Substitutions in a minibinder against a Kineosporia nuclear transport factor 2 family protein

The target was a nuclear transport factor 2 family protein from Kineosporia.

Target sequence: MDAFEQTVRRYLALLATGTTAEIIDCFAPGATVEDPAGGPVLTGPAELQKLYGSLESTQRATDLHWLRVGGPCAVFGFSVSAGAHEIDVVEVMTFDAEARITSMRAFWGPDDIMTHSSPTTAEPAPR

Starting binder sequence: MRTAEALMHLAFGATDALIDAYLRALETGDESALDESDRRRYRFRRRRFGKPFRDLLREYAREQ

Backbone model:
């Protein structure tokens, strides 16, 4: 398996079940993050902690849909879900020679959030 | 965990304290509980997500 693909899969596994420190350890020192892309650039452990730190209190899952590696770059689509919510995200990552993430931009917006309604207590007709 | 709380944590990386600061900013305009980094992210998210972001914050408040 390509080293950059391994980092992407590890990142998504840690995003689902890892600690904040484990997630941050995927990044090179000085790495930059935009989430969503076009927003403020985050860098350094304190700002990355603000991005990832609340995940530890949330039951969540990730699902990788596709991945492309080219040069020191990966582009991939995945979903992340918790409770009734699911978000479809496309990310672009760049890597250093040790396959640590040097930059990440996450592409998603309001239309990529799916929320499933809970069934009402009013029952549908039995079958 | 409540549905709105889960999405705020998942999508926006917001702790409960940060969500409370977002609610204060939304309802009163008082952004003083947000440090500069959090304020920039709040303003961007409010602009980029619009009504869905505001509705999510209000749903979180109802869940509390």
């Amino acid at each position: 398996m390509d080293a950059f693909e391994q980092t992407v899969r590890r990142y998504l596994a840690l995003l689902a079940t890892g600690t904040t420190a484990e997630i941050i350890d995927c990044f090179a020192p000085g790495a930059t993050v935009e989430d969503p892309a076009g927003g403020p650039v985050l860098t350094g452990p304190a700002e990355l902690q603000k991005l990832y730190g609340s995940l530890e209190s949330t039951q969540r899952a990730t699902d990788l849909h596709w991945l492309r590696v080219g040069g020191p770059c990966a582009v991939f689509g995945f979903s992340v879900s918790a409770g009734a919510h699911e978000i479809d995200v496309v990310e672009v990552m760049t890597f250093d020679a040790e396959a640590r993430i040097t930059s990440m931009r996450a592409f998603w917006g309001p239309d990529d959030i799916m929320t499933h309604s809970s069934p009402t207590t009013a029952e549908p007709a039995p079958r | 965990m409540r549905t709105a709380e889960a999405l705020m944590h998942l999508a926006f990386g917001a702790t409960d304290a940060l969500i409370d600061a977002y609610l204060r900013a939304l309802e009163t305009g008082d952004e003083s509980a947000l440090d500069e980094s959090d304020r920039r992210r709040y303003r961007f998210r409010r602009r980029r997500f619009g009504k869905p972001f505001r509705d999510l914050l209000r749903e979180y408040a109802r869940e509390q």

All structures and binding outcomes reported here were computed rather than measured.

Trial 1 introduced T3E and R40A, which were predicted to improve binding over the starting design. In binder helix 1, Glu3 kept the threonine's backbone hydrogen bond to target His85 and added a side-chain bond to it. In helix 3, Ala40 rested against target Pro40 as the arginine had. The added bond may have helped, though neither substitution was tested alone. The variant became the working design.

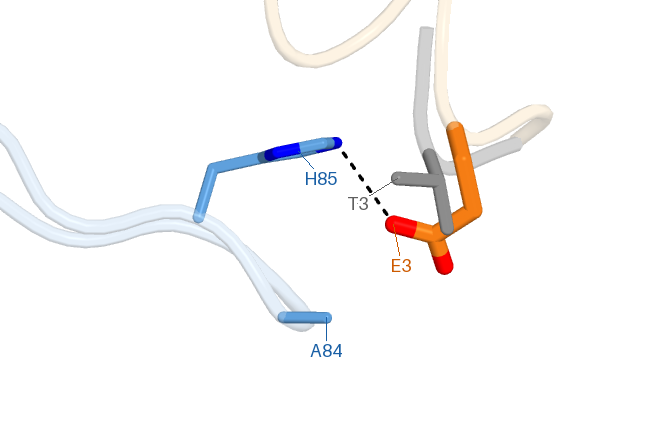
T3E beside target Ala84 and His85, with the old side chain in gray, the new one in orange and target residues in blue. Dashes in these pictures mark polar contacts in a single prediction; the text goes by what most predictions agree on, which may be fewer bonds.

In trial 2, A6I, H9R and F44Y were predicted to give a better binder than the working design. Binder Ile6 reached target Ala82, Gly83 and His85, where alanine had made no lasting contact. Arg9 stayed against target Ser54 and hydrogen-bonded to Ser57 in place of Thr58. Tyr44 preserved the ring's packing on the target's Pro36–Pro40 loop and bonded to the Ala37 backbone. Any of these could have contributed, and all three were carried forward.

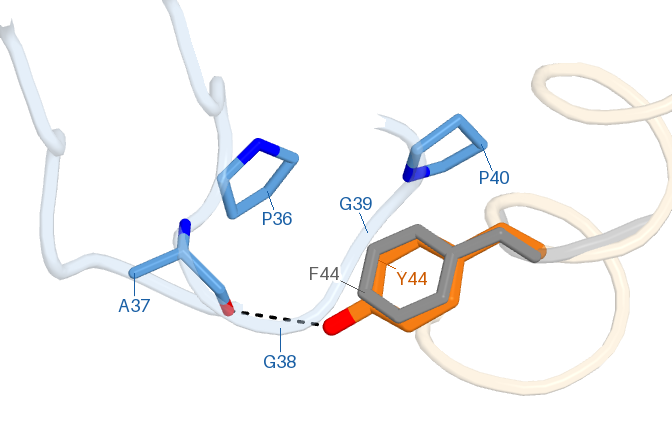
F44Y beside the target loop from Pro36 to Pro40.

The predicted effect of I6A, D38F and Y44H in trial 3 was strongly detrimental. No reliable complex was obtained, so only the former contacts offered clues. The substitutions shortened binder Ile6, removed the charge that paired Asp38 with target Lys50, and put a smaller, more polar ring at position 44. None was kept.

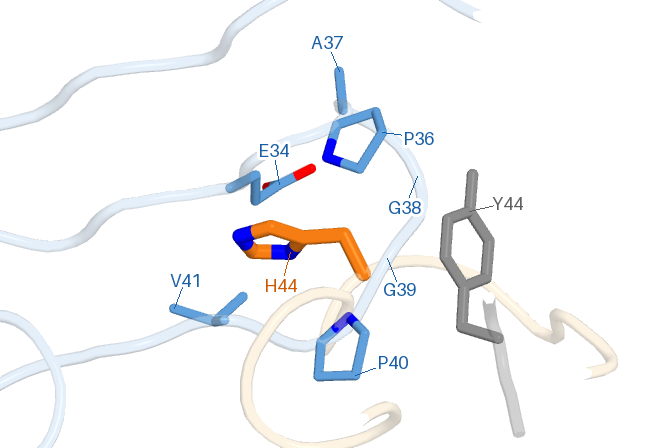
Y44H overlaid on the earlier design's pose, with target Glu34 and Pro36 to Val41.

Predicted binding fell sharply after I6F and S37N in trial 4, and the binder could not be placed with confidence. Phenylalanine may have been too bulky for the isoleucine's site by target Ala82 and His85, or asparagine may have disrupted the hydrogen bond from binder Ser37 to target Glu47. The working design stood.

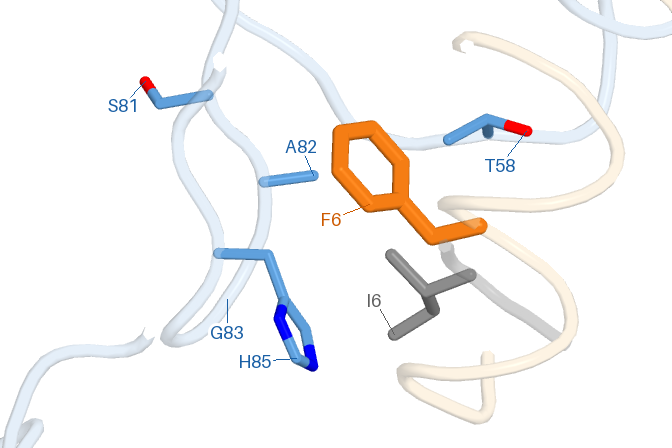
I6F near target Thr58, Ala82, Gly83 and His85.

Trial 5 paired L7T with F49L, which greatly reduced predicted binding and left the pose unresolved. Binder Leu7 had contacted target His85 and Ile113, while Phe49 had lain against target Pro36, Trp108, Gly109, Pro110 and Ile113. Both replacements offered less hydrophobic surface, a plausible cause of the loss, and both were discarded.

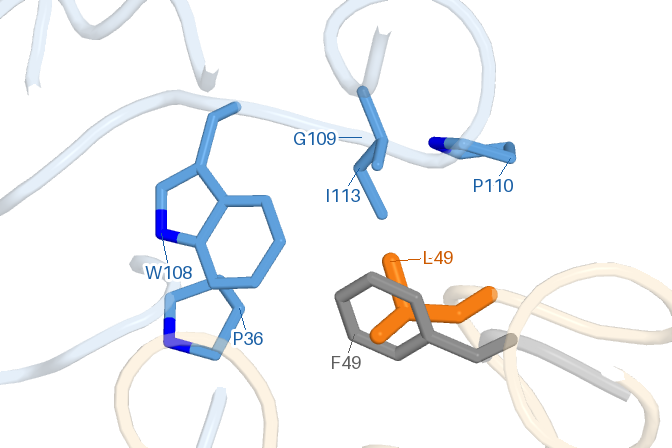
F49L with target Pro36, Trp108, Pro110 and Ile113.

Against the working design, A11I, Y44N and R45H in trial 6 were predicted to leave a much poorer binder. Binder Ile11 extended the alanine's contact with target Trp108 to Ile87 and Ile113, but Asn44 only grazed the loop that tyrosine had covered. Position 45 stayed marginal, and binder Glu3 lost hydrogen bonds to target Ala84 and His85. Losing the aromatic ring or displacing helix 1 may have outweighed the new packing, and the variant was dropped.

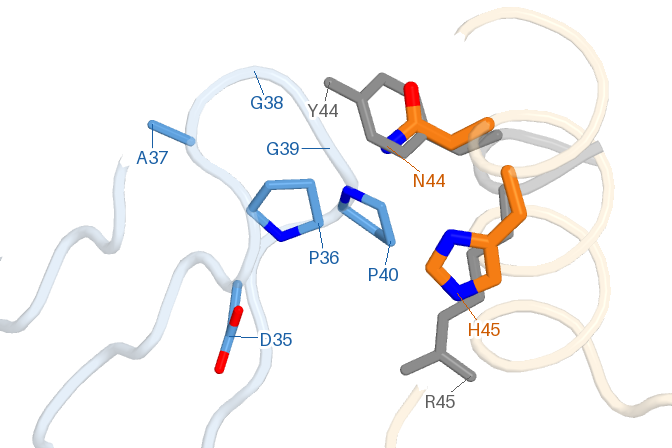
Y44N and R45H along target Asp35 to Pro40.

In trial 7, the computed effect of I6L, L10F and A14S was highly unfavorable. Binder Leu6 exchanged target Gly83 for Thr58, Phe10 added target His85 to the leucine's strand contacts, and the Ser14 backbone bonded to target Ser54. However, binder Glu3 lost its bond to target Ala84, and Ala11 left target Trp108. The larger ring may have shifted helix 1, though the contacts did not clearly explain so large a decline. The set was rejected.

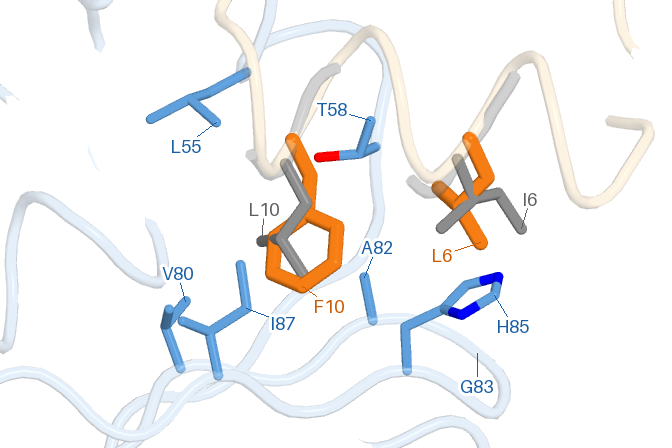
L10F and I6L among target Thr58, Val80, Ala82, His85 and Ile87.

Binding after R9Y, G13S and D38N in trial 8 was predicted to be far weaker, with no dependable pose. Neutral asparagine could not preserve the salt bridge to target Lys50, and tyrosine may have lost the arginine's bond to target Ser57. Binder Gly13, a loop residue whose backbone had bonded to target Ser54, may also have lacked room for a side chain. Nothing was carried forward.

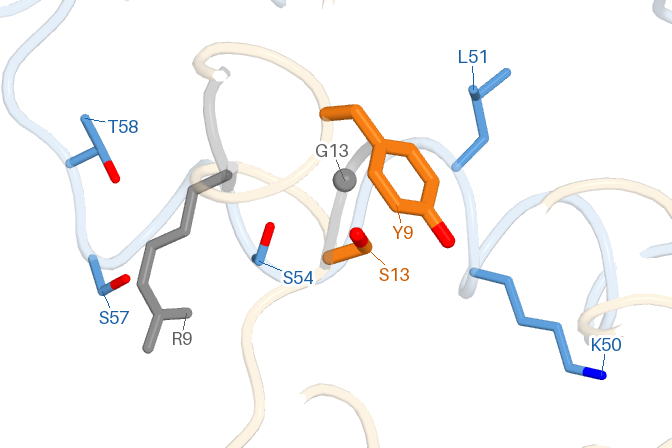
R9Y and G13S overlaid on the earlier design's pose, with target Lys50, Leu51, Ser54 and Ser57.

The L10R and R41N variant of trial 9 was expected to weaken binding severely, and its placement was uncertain. Binder Leu10 had sat against target Val80, Ser81, Ala82 and Ile87, a largely nonpolar surface probably ill suited to a charge. Asparagine also lacked the reach that had brought binder Arg41 to target Pro40 and Leu42. Neither substitution was retained.

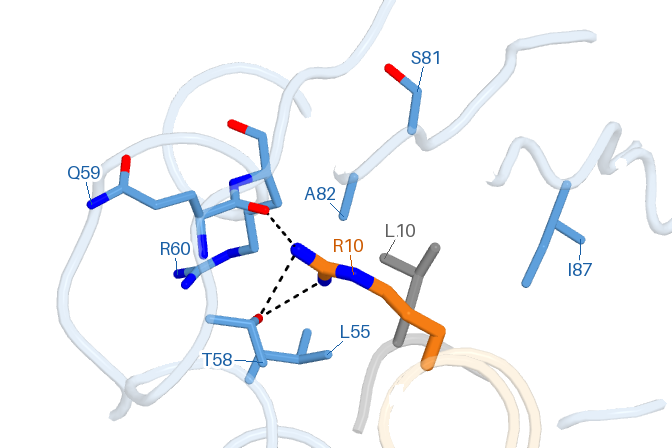
L10R near target Leu55, Arg60, Ala82 and Ile87.

Compared with the working design, E3M and R41K in trial 10 gave a poorer predicted binder. Binder Met3 retained packing and a backbone bond with target His85 but lost the glutamate's other bonds to Ala84 and His85. Lys41 gave up target Pro40 and formed a salt bridge with target Glu47. That new pairing apparently did not offset the losses, and the variant was set aside.

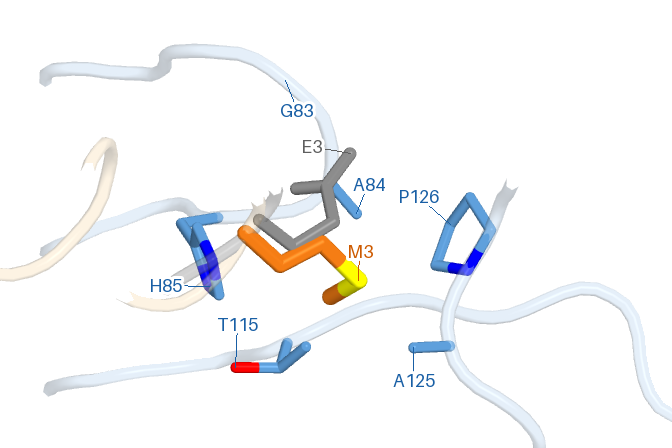
E3M beside target Gly83, Ala84 and His85.

The modelled effect of R45F and P52L in trial 11 was strongly favorable. In binder helix 4, Leu52 packed against target Pro110 and Ile113, whereas proline had made no stable contact. Position 45 remained peripheral, brushing target Pro36 instead of Asp35, and binder Arg9 gained bonds to the target backbone at Ser54 and Glu56. Wider hydrophobic coverage, perhaps with a more regular helix, was a plausible explanation, but the substitutions were not separated. Both entered the working design.

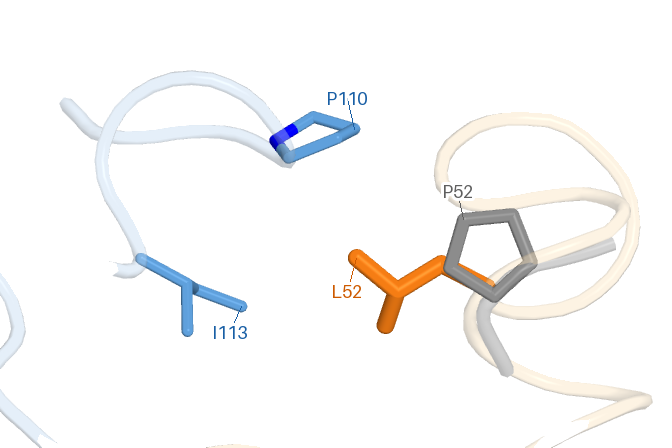
P52L with target Pro110 and Ile113.

After F45Y, F49W and L52V in trial 12, predicted binding dropped far below that of the updated working design. Binder Val52 made no sustained contact, presumably being too short to reach target Pro110 and Ile113. Trp49 gained target Ile113 but lost Pro36, and Tyr45 stayed at the margin. The larger ring apparently could not compensate, and the earlier residues were kept.

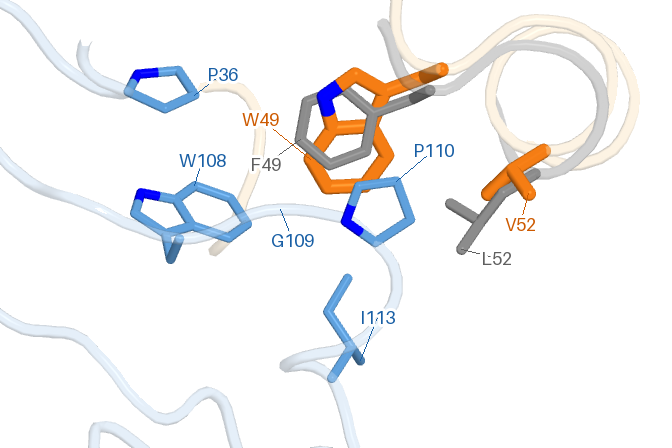
F49W and L52V near target Pro36, Trp108, Pro110 and Ile113.

Trial 13 combined E3L, A40W and R48L, which sharply reduced computed binding and yielded no trustworthy complex. Leucine could not supply the side-chain hydrogen bonds of binder Glu3, and tryptophan may have crowded target Pro40. Binder Arg48 had only skimmed target Gly109 and Pro110, so its contacts explained little. The working design was unchanged.

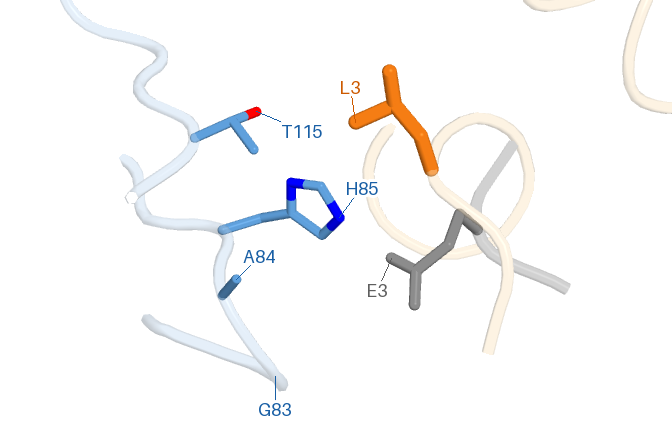
E3L beside target Gly83, Ala84, His85 and Thr115.

Against the working design, I6V, R9M and F49Y in trial 14 were predicted to make a far poorer binder. Binder Val6 lost target Gly83, and Met9 lacked the arginine's bonds to the target backbone at Ser54 and Glu56. Tyr49 kept the ring's packing and bonded to the backbone of target Trp108, but Leu52 lost target Ile113. The scattered losses seemed to outweigh the added bond, and the set was dropped.

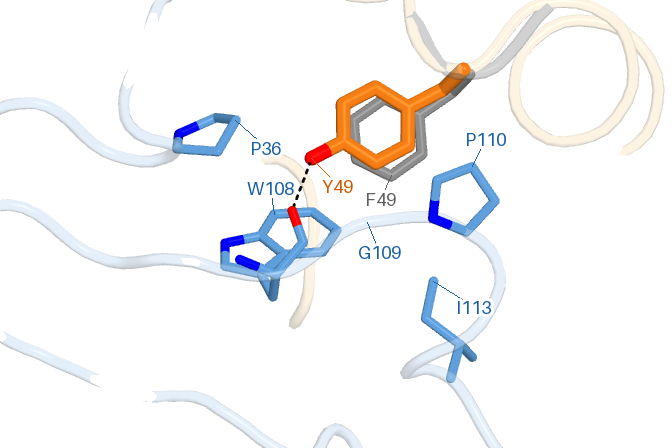
F49Y with target Pro36, Trp108, Pro110 and Ile113.

The predicted effect of G13M and S37R in trial 15 was severely detrimental, and no pose was well supported. Binder Gly13 had lain close to target Lys50, Leu51 and Ser54, where methionine may not have fitted. Arginine could in principle pair with target Glu47, but was much longer than the serine that had bonded there. Neither was adopted.

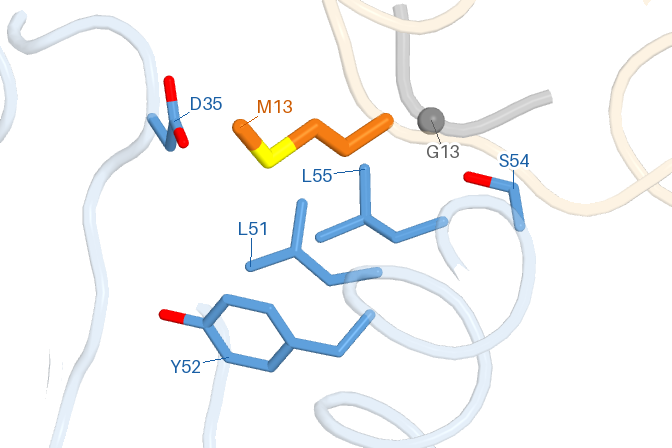
G13M near target Leu51, Tyr52, Ser54 and Leu55.

Computed binding after L10K and F45W in trial 16 was greatly reduced, with no reliable binding geometry. As in trial 9, a positive side chain replaced binder Leu10 opposite the nonpolar target strands, probably at a cost in desolvation. The added bulk at position 45 could also have contributed. The variant was rejected.

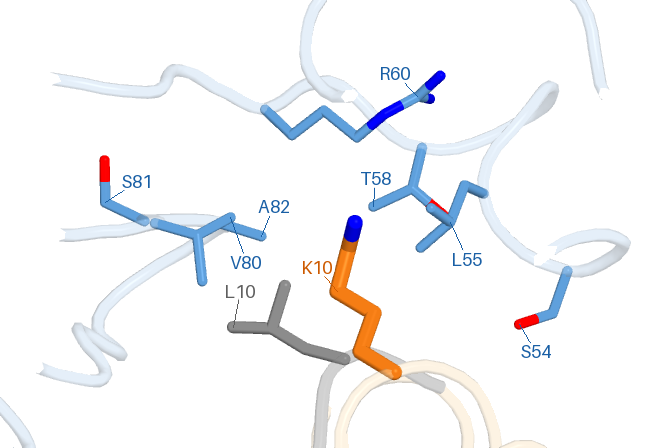
L10K among target Leu55, Thr58, Val80 and Ala82.

In trial 17, Y44R and R48K were predicted to reduce binding greatly, leaving the binder's position uncertain. The lysine conserved charge at a peripheral site, so removal of the binder's Tyr44 ring from the target's Pro36–Pro40 loop was the likelier cause. This agreed with the histidine and asparagine variants, although none isolated position 44. The working design stood.

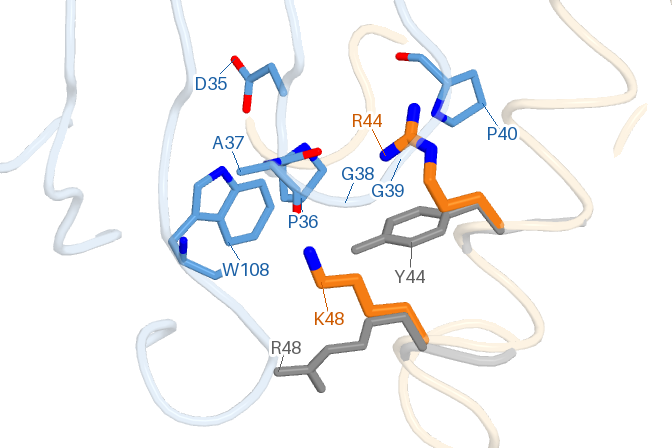
Y44R and R48K overlaid on the earlier design's pose, with target Asp35 to Pro40 and Trp108.

Relative to the working design, I6Q, R48Y and F49Y in trial 18 were predicted to leave a poorer binder. Binder Gln6 retained only target Ala82, Glu3 lost its bond to target Ala84, and Tyr48 made little contact. As in trial 14, Tyr49 bonded to the backbone of target Trp108 while Leu52 lost target Ile113, suggesting that the hydroxyl disturbed neighboring packing. These substitutions were not kept.

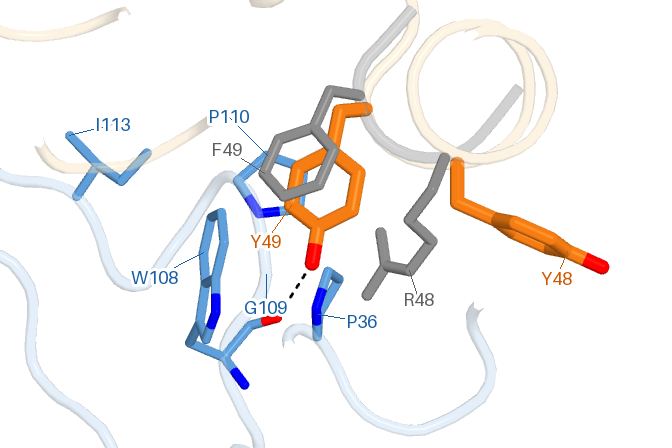
F49Y and R48Y near target Pro36, Trp108, Pro110 and Ile113.

The best design overall came from trial 11. It carried T3E, A6I, H9R, R40A, F44Y, R45F and P52L, had a confidently modelled interface, and was predicted to bind far better than the starting design.

Final binder sequence: MREAEILMRLAFGATDALIDAYLRALETGDESALDESDRARYRYFRRRFGKLFRDLLREYAREQ

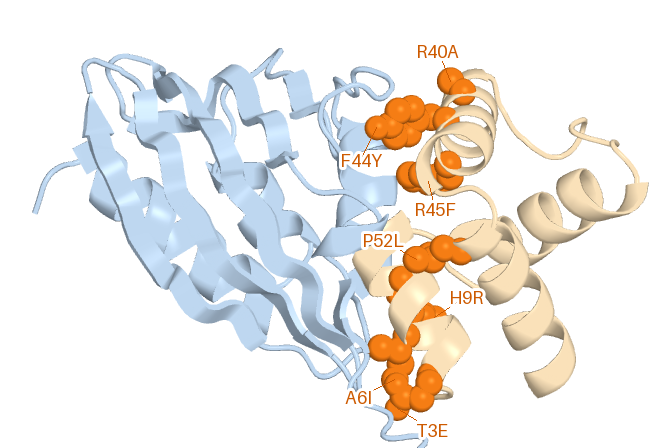
The final complex, with the target in pale blue, the binder in pale orange and side chains that differ from the start as orange spheres.

Because every trial combined substitutions, the preferences of single positions remained inferences. On binder helix 1, the predictions favored aliphatic side chains, with Ile6, Leu7 and Leu10 covering the target surface from Val80 to Ile87. They favored an aromatic Tyr44 over the target's Pro36–Pro40 loop, whose prolines and glycines suit a flat ring, and Phe49 with Leu52 over the patch around target Trp108, Pro110 and Ile113. Polar binder residues bordered this packing: Glu3 bonded to target Ala84 and His85, Arg9 to target Ser54 and Glu56, and Ser37 to target Glu47, while the binder's Asp35 and Asp38 paired with target Lys50.

The predictions disfavored variants with a charge or a ring at binder position 10, a side chain at Gly13, much greater bulk at Ala40, or no acid at positions 3 or 38. They also disfavored the variants that replaced Ile6, Tyr44 or Phe49, or shortened Leu52. Overall, they favored preserving closely fitted nonpolar packing over gaining a hydrogen bond or salt bridge at its expense.